Side-chain changes in a minibinder against a Streptomyces DUF6415 protein

The target is a DUF6415 family natural product biosynthesis protein from Streptomyces. The site is a mostly helical surface with adjoining loops, where hydrophobic side chains lie among charged ones, many of them arginines.

Target sequence: MTTTPATQEPVRANTMRALCTRVLTPNTYRIPGGEVRETTALLHGYVRLLLGETGGVSQACTDAERLLSHGPGEGRLGAWIHMRALARVCRVLLIERQVRRQRNSAAAGRAPQDPDVVVKQ

The starting minibinder, 75 residues long: MTLREELKEKAPPGSLTEFQLDFIVLMHKFRFAGPGLDLSPEELERMKKDWYDDFVEQTLKMLKMLAEEKKKAEQ

In silico complex, binder last:
């Protein structure tokens, strides 16, 4: 039995990236509805965590916040589309995080913790 | 032809609501990070090479699969 992490726990970027990749892999339309709901909850938390870490605003951040506030459409199809949308935006936010870290690494030259650990600011 | 028009043409009749279409179109725009990203040409090219997805194509496959499942359940 896998325990669902709390919203305040540290989450590795590689964990987030792996989930996004799995969700966006072709032929994921066979995912059971219960798994869709659980995965959606994880992705929702990941997107919120990534938004909190940056503290800044890009167009992708603004669009991600809009997605979070609208929630899923009706039925099984609406839930599936919402899950994939969260995965897509999460992946974009991870790209932005990677670029920011590369730029900051060049400026600071230090990494006091595991570089994959996402910390809310 | 707009993405919305393409989805309506390719999806089985009655399979998408207007709300669901709005969601799909919104998700398509997330395909590339917003225009406000200050990426170097090299960073932008790397992003494009590493992160391809076929969100619209997979959505259409899902719609087709759901329609086929509905037909089988009605047999």
């Amino acid at each position: 039995m896998t325990t669902t992490p709390a919203t305040q726990e540290p989450v590795r970027a590689n964990t987030m990236r792996a989930l996004c990749t799995r969700v966006l892999t072709p032929n994921t339309y066979r995912i059971p509805g219960g798994e869709v709901r659980e995965t959606t909850a994880l992705l929702h938390g990941y997107v919120r965590l990534l938004l909190g870490e940056t503290g800044g605003v890009s167009q992708a951040c603004t669009d991600a916040e809009r997605l979070l506030s609208h929630g899923p459409g009706e039925g099984r199809l609406g839930a599936w589309i919402h899950m994939r949308a969260l995965a897509r935006v999460c992946r974009v936010l991870l790209i932005e995080r990677q670029v920011r870290r590369q730029r900051n690494s060049a400026a600071a030259g230090r990494a006091p913790q595991d570089p994959d650990v996402v910390v809310k600011q | 032809m707009t993405l919305r028009e393409e989805l309506k043409e390719k999806a089985p009749p009655g399979s998408l609501t207007e709300f669901q279409l709005d969601f799909i179109v919104l998700m398509h725009k997330f395909r590339f990070a917003g225009p406000g990203l200050d990426l170097s040409p090299e960073e932008l090219e790397r992003m494009k090479k590493d992160w391809y997805d076929d969100f619209v194509e997979q959505t259409l496959k899902m719609l087709k699969m759901l329609a086929e499942e509905k037909k089988k359940a009605e047999q």

At the start, the binder's second helix sets Phe23 against target Leu67, Ile81 and His82, Met27 against target Ala85, and Phe30 against target Asp63 and Val89. Its third helix brings Gln58 to the target loop at Pro26 and Asn27, and Met62 to target Tyr29, Leu77 and Trp80.

All structures here, and all verdicts on whether a change strengthens, weakens or maintains binding, are computed rather than measured. Each round alters the incumbent, meaning the best binder so far, and is compared with it.

Round 1 puts aspartate in place of Leu66, on the third helix, and predicted affinity is about the same. The leucine rests against target Leu77, whereas the aspartate forms a salt bridge with target Arg76. The binder also shifts, moving its Phe23 off target Leu67 and onto Gly73 and Gly78. The new charge pair may offset the lost hydrophobic contact. The starting design remains the incumbent.

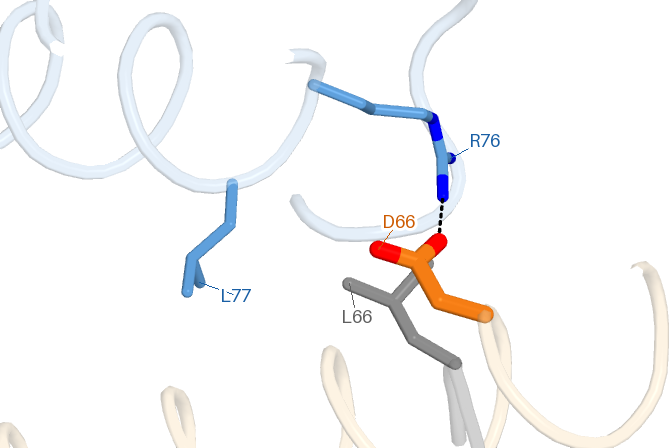
Aspartate (orange) in place of Leu66 (gray), with target Arg76 and Leu77 (blue). Each close-up shows one of several predicted models, with close polar atoms joined by dashes; the discussion ignores those that don't recur across predictions.

Round 2 tries phenylalanine in place of Met27, on the second helix, which leaves predicted affinity essentially level. The methionine lies against target Ala85, while the ring finds no lasting partner. That suggests the Ala85 contact contributes little in this design. The change is not kept.

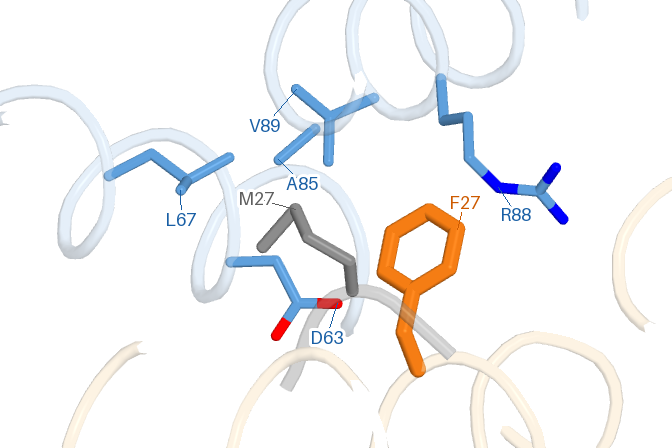
Phenylalanine in place of Met27, with target Leu67, Ala85 and Val89.

Round 3 combines tryptophan in place of Phe55 with phenylalanine in place of Thr59, both on the third helix. Predicted affinity is lower. In the incumbent, Phe55 lies along target Arg84 and Arg88, and Thr59 grazes target Trp80. The variant cannot be placed reliably on the target. Enlarging side chains a turn apart may crowd this face, though neither change is tested alone.

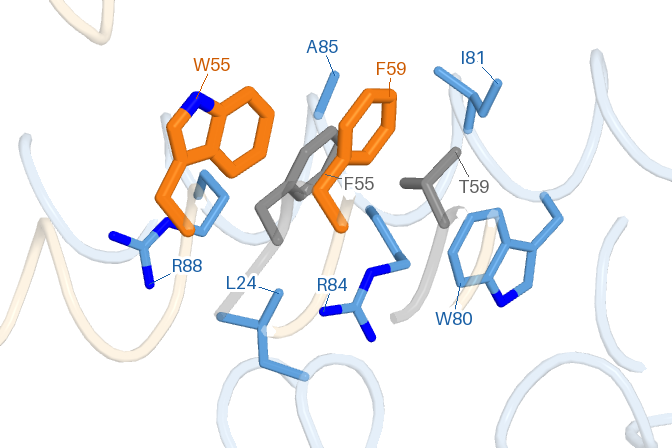
Tryptophan in place of Phe55 and phenylalanine in place of Thr59, with target Trp80, Arg84 and Arg88.

In round 4, tryptophan in place of Gln20 and asparagine in place of Phe30 give lower predicted affinity. Both are on the second helix, where Gln20 meets target Leu77 and Phe30 meets target Asp63 and Val89. One change adds bulk and the other trades a ring for a small polar amide. The variant's binding mode is uncertain, and either could be responsible.

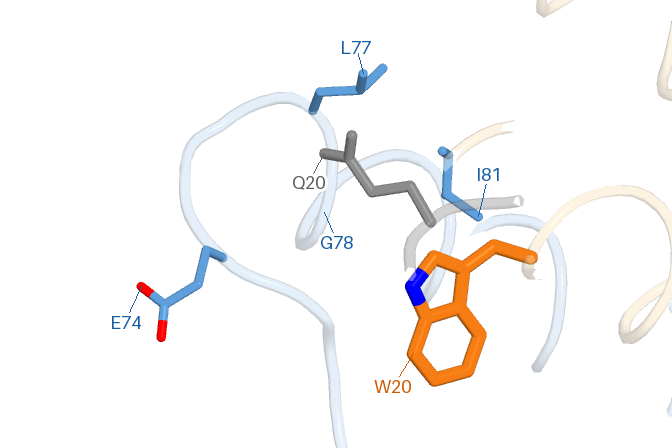
Tryptophan in place of Gln20, overlaid on the incumbent's pose, with target Glu74, Leu77 and Ile81.

Round 5 places tyrosine in place of Asp53, on the third helix, and predicted affinity falls. The aspartate has no persistent contact with the target and the variant has no dependable placement, so contacts do not explain the result. Losing a negative charge near an arginine-rich surface is one possible cause.

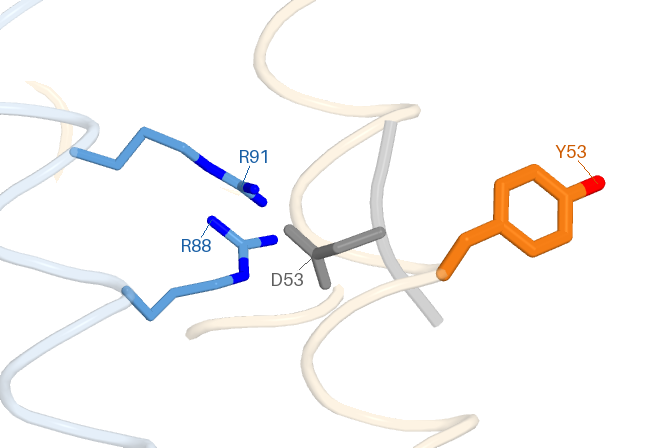
Tyrosine in place of Asp53, overlaid on the incumbent's pose, with target Arg88 and Arg91.

Round 6 pairs methionine in place of Phe23 with lysine in place of Leu63. Predicted affinity is much lower. Phe23 sits among target Leu67, Ile81 and His82, while Leu63, on the third helix, just reaches target Leu77. How the variant would sit is unclear. Giving up a flat, rigid ring could loosen the packing, and so could putting a charge beside a leucine, but the effects cannot be separated.

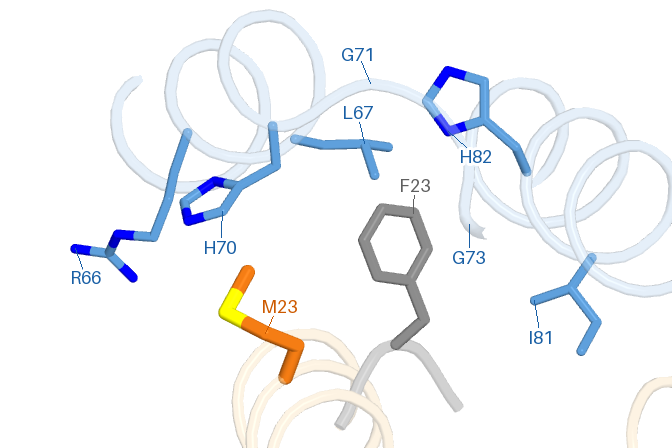
Methionine in place of Phe23, overlaid on the incumbent's pose, with target Leu67, Ile81 and His82.

With threonine in place of Phe30 and methionine in place of Thr59, round 7 comes out lower in predicted affinity. The ring against target Asp63 and Val89 is removed, and the small side chain near target Trp80 grows longer. No trustworthy complex emerges. As in round 3, a larger residue at binder position 59 accompanies a loss, again with a second change clouding the cause.

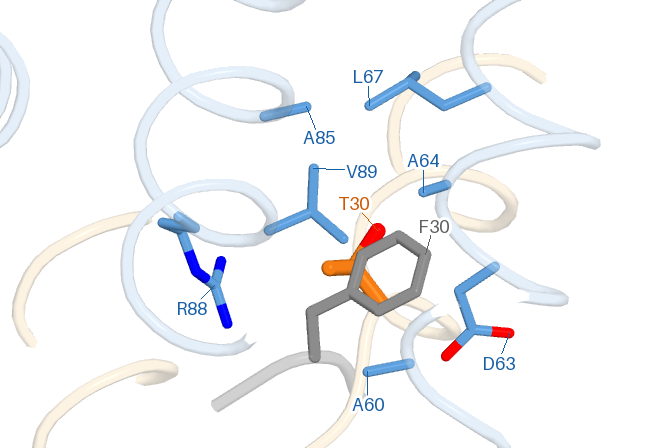
Threonine in place of Phe30, with target Asp63, Arg88 and Val89.

Round 8 brings tyrosine in place of Phe30 and leucine in place of Asp53, and predicted affinity is lower. Tyrosine adds only a hydroxyl to the ring that meets target Asp63 and Val89, while leucine removes the same charge as in round 5. That shared loss could matter, but the variant's position is too uncertain to read contacts from.

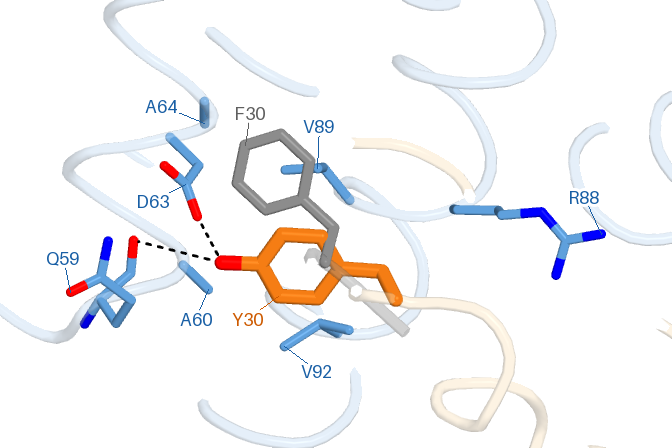
Tyrosine in place of Phe30, with target Asp63, Val89 and Val92.

Round 9 tests phenylalanine in place of Leu63, which lowers predicted affinity. The leucine makes only glancing contact with target Leu77, and the variant settles into no convincing arrangement. A rigid ring may fit this spot less well than a branched aliphatic side chain.

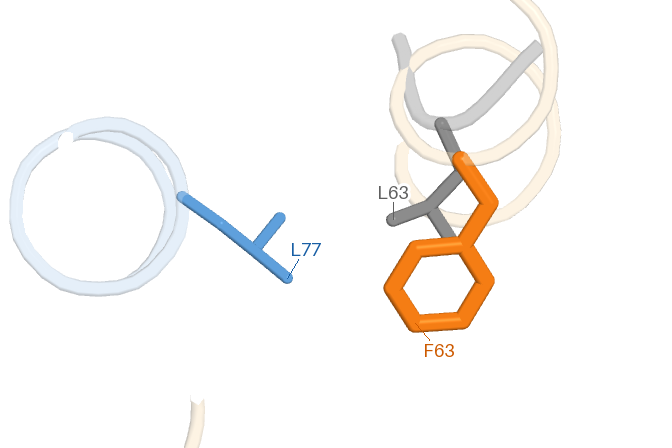
Phenylalanine in place of Leu63, with target Leu77.

Round 10 introduces glutamate in place of Phe19, on the second helix, and tyrosine in place of Trp51, on the third. Predicted affinity is much higher. Where the tryptophan only brushes target Arg91 and Val92, the tyrosine lies against target Arg88 and hydrogen-bonds to it, a pairing that suits a ring bearing a hydroxyl. Binder position 19 exchanges contact with target Gly73 for an apparently unfavorable approach to the like-charged Glu74.

The binder also shifts: its Phe23 leaves target Leu67 for Gly73 and Gly78, and its Leu26 meets target His70. The tyrosine offers the readier explanation, but neither change is isolated. Both carry forward in the new incumbent.

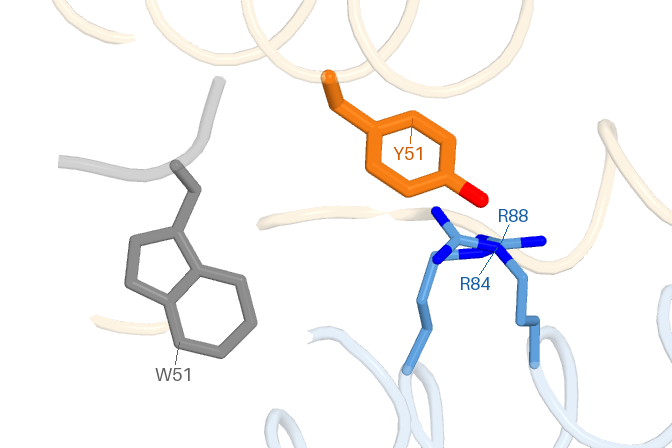
Tyrosine in place of Trp51, the old binder overlaid on the new pose, with target Arg84 and Arg88.

In round 11, glutamine in place of Leu63 sends predicted affinity much lower. In the incumbent's shifted arrangement the leucine is seated against target Leu77, which the glutamine hardly reaches. Together with the phenylalanine result and the paired lysine result, this suggests that the position needs both the hydrophobicity and the shape of leucine.

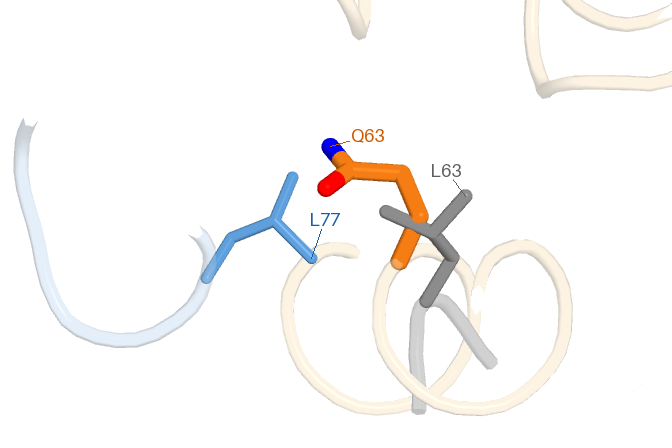
Glutamine in place of Leu63, with target Leu77.

Round 12 has proline in place of Phe30, and predicted affinity is about unchanged. The phenylalanine now contacts target Asp63, Arg66, Leu67 and Val89, and its backbone hydrogen-bonds to target Arg88. Proline keeps none of this, but binder Arg31 gains a salt bridge with target Asp63, which may compensate. The ring seems more dispensable than its contacts imply. The incumbent stays.

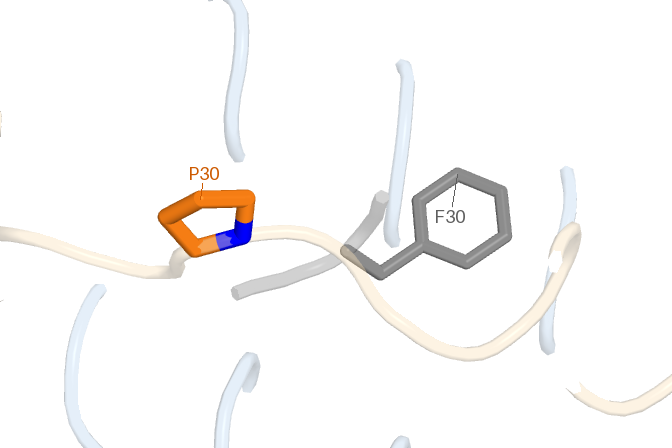
Proline in place of Phe30, the old binder overlaid on the new pose.

Round 13 takes tryptophan in place of Gln20 on its own, and the result is much lower predicted affinity. The glutamine only skims target Leu77, whereas the tryptophan presses against target Glu74, Leu77 and Gly78. Elsewhere, binder Phe23 takes over from Leu26 at target His70, and binder Phe55 loses target Ile81. The bulky ring may gain its local contacts by disturbing the wider fit.

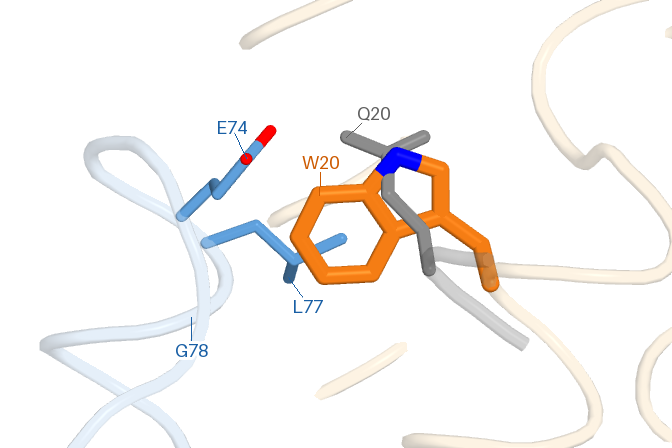
Tryptophan in place of Gln20, with target Glu74, Leu77 and Gly78.

Round 14 combines arginine in place of Lys29 with alanine in place of Phe30, neighbors on the second helix. Predicted affinity holds roughly steady. The lysine lightly touches target Asp63, while the arginine sits near the like-charged target Arg66. Alanine retains only faint contact with target Asp63 and Arg88. Binder Glu19 is no longer close to target Glu74, which might offset these apparent costs. Neither change is kept.

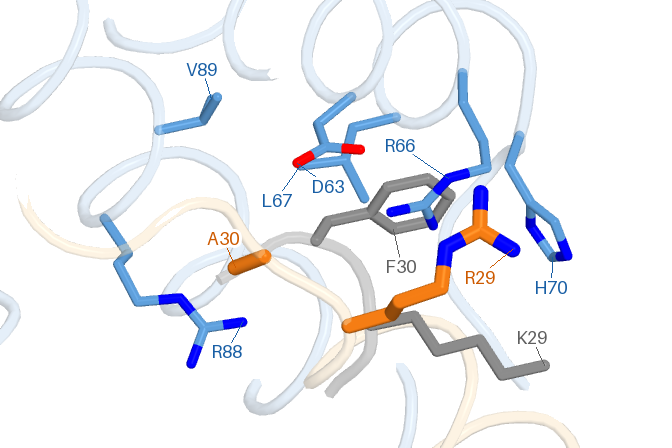
Arginine in place of Lys29 and alanine in place of Phe30, with target Asp63, Arg66 and Arg88.

Round 15 puts leucine in place of Gln58, on the third helix, and predicted affinity is far lower. Both side chains lie against target Pro26 and Trp80, but only the glutamine can hydrogen-bond to the backbone of target Asn27. With size similar and packing preserved, the loss of that bond is the likely cause.

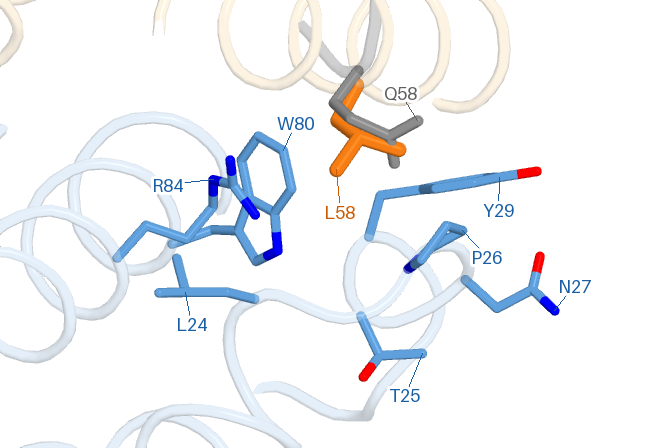
Leucine in place of Gln58, with target Pro26, Asn27 and Trp80.

In round 16, alanine in place of Gln58 comes with tryptophan in place of Glu69, and predicted affinity drops sharply. Alanine lacks the amide that bonds to target Asn27, and tryptophan cannot form the salt bridge that Glu69, late in the third helix, makes with target Arg76. The variant has no reliable bound structure. Given round 15, the first change might suffice, so the importance of Glu69 stays open.

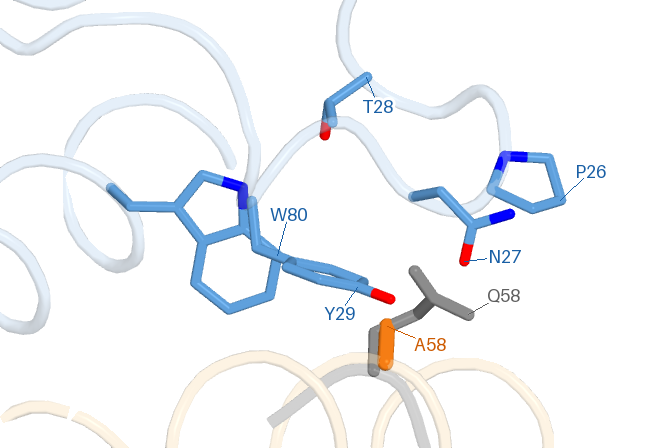
Alanine in place of Gln58, overlaid on the incumbent's pose, with target Pro26, Asn27 and Trp80.

Round 17 tries glycine in place of Met62, a turn along from binder Gln58. Predicted affinity is much lower. The methionine nestles among target Tyr29, Arg76, Leu77 and Trp80, while glycine keeps only marginal contact with Tyr29 and Trp80. Binder Gln58 gains contact with target Arg84 but loses its bond to target Asn27. Glycine probably leaves a hydrophobic gap, and may also loosen the helix.

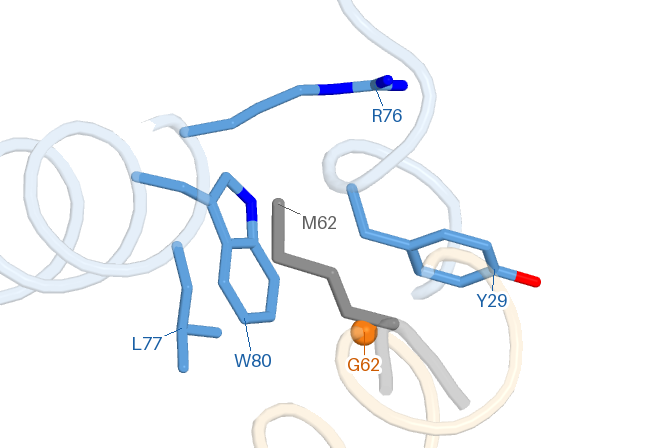
Glycine in place of Met62, with target Tyr29, Arg76, Leu77 and Trp80.

Round 18 tests valine in place of Phe30, and predicted affinity is higher. Valine gives up the ring's contacts with target Asp63, Arg66 and Leu67, but sits against target Arg88 and Val89 and keeps the backbone hydrogen bond to Arg88. New backbone hydrogen bonds link binder Leu26 to target Arg66 and binder His28 to target Arg88. A compact hydrophobic side chain may let the helix end settle toward these arginines while supplying packing that proline and alanine lack. This variant becomes the incumbent.

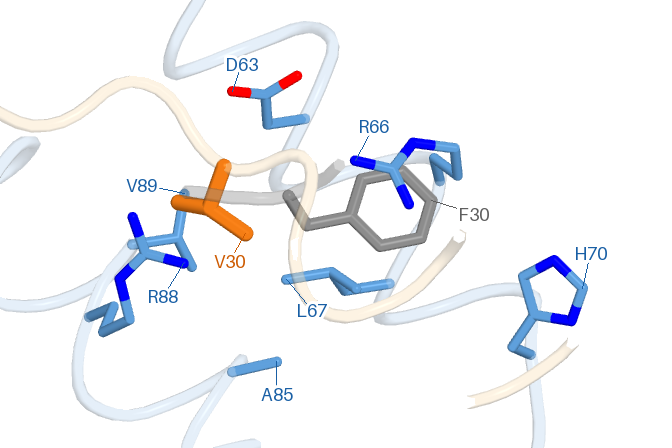
Valine in place of Phe30, with target Arg66, Arg88 and Val89.

In round 19, glycine in place of Arg31, at the end of the second helix, raises predicted affinity. The arginine contacts target Gln59 and makes a backbone hydrogen bond to target Asp63, whereas the glycine merely grazes target Ala85 and Arg88. Binder Val30 gains target Asp63 and binder Ala33 gains target Ala60. Against that, binder Leu26 loses target Arg66, binder Met27 loses target His70, and binder Lys29 approaches the like-charged Arg66. These mixed contacts do not settle the cause, though glycine's flexibility may help the following loop lie against the target. The change is kept.

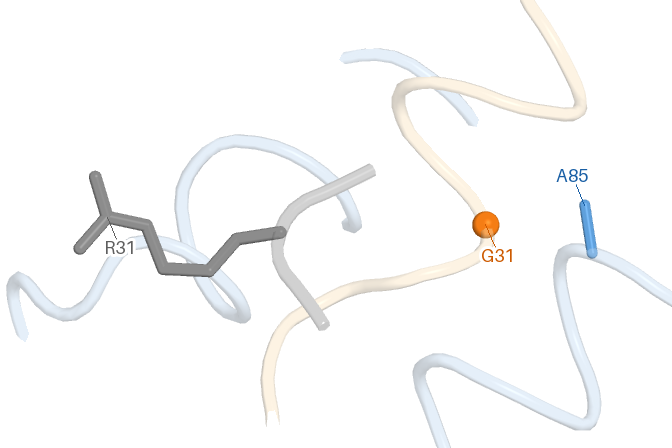
Glycine in place of Arg31, the old binder overlaid on the new pose, with target Ala85.

The best design overall carries glutamate in place of Phe19, valine in place of Phe30, glycine in place of Arg31 and tyrosine in place of Trp51. Its predicted affinity is much higher than the starting design's, and its interface is modelled with confidence.

Its sequence: MTLREELKEKAPPGSLTEEQLDFIVLMHKVGFAGPGLDLSPEELERMKKDYYDDFVEQTLKMLKMLAEEKKKAEQ

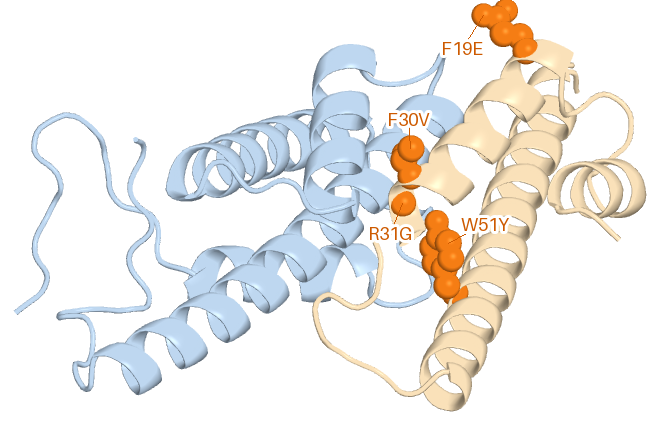
The whole final complex, with the target pale blue, the binder pale orange and the side chains that differ from the start as orange spheres.

On the binder's third helix, the predictions favor glutamine at 58 to bond with the backbone of target Asn27, methionine at 62 to fill the space by target Tyr29, Leu77 and Trp80, and leucine at 63 against target Leu77. Single changes support each of these. On the second helix, Phe23, Ile24 and Met27 form a hydrophobic cluster around target Ile81, though their individual importance is less well established.

The target's arginines appear to suit acids and hydrogen-bond acceptors. In the final model, binder Asp54 pairs with target Arg84 and Arg88, and binder Glu69 with target Arg76. Tyrosine at binder position 51 lies against target Arg88 and is favored in combination with glutamate at 19. Where the second helix ends, the predictions prefer small residues, with valine at 30 and glycine at 31.

They disfavor removing the amide at binder position 58, stripping the side chain from 62, putting a polar or aromatic residue at 63, and replacing the acid at 53 with a large uncharged residue. Tryptophan at 20 is also best avoided, as, less certainly, is extra bulk at 55 and 59: on this surface, a side chain can touch more of the target and still lower predicted affinity.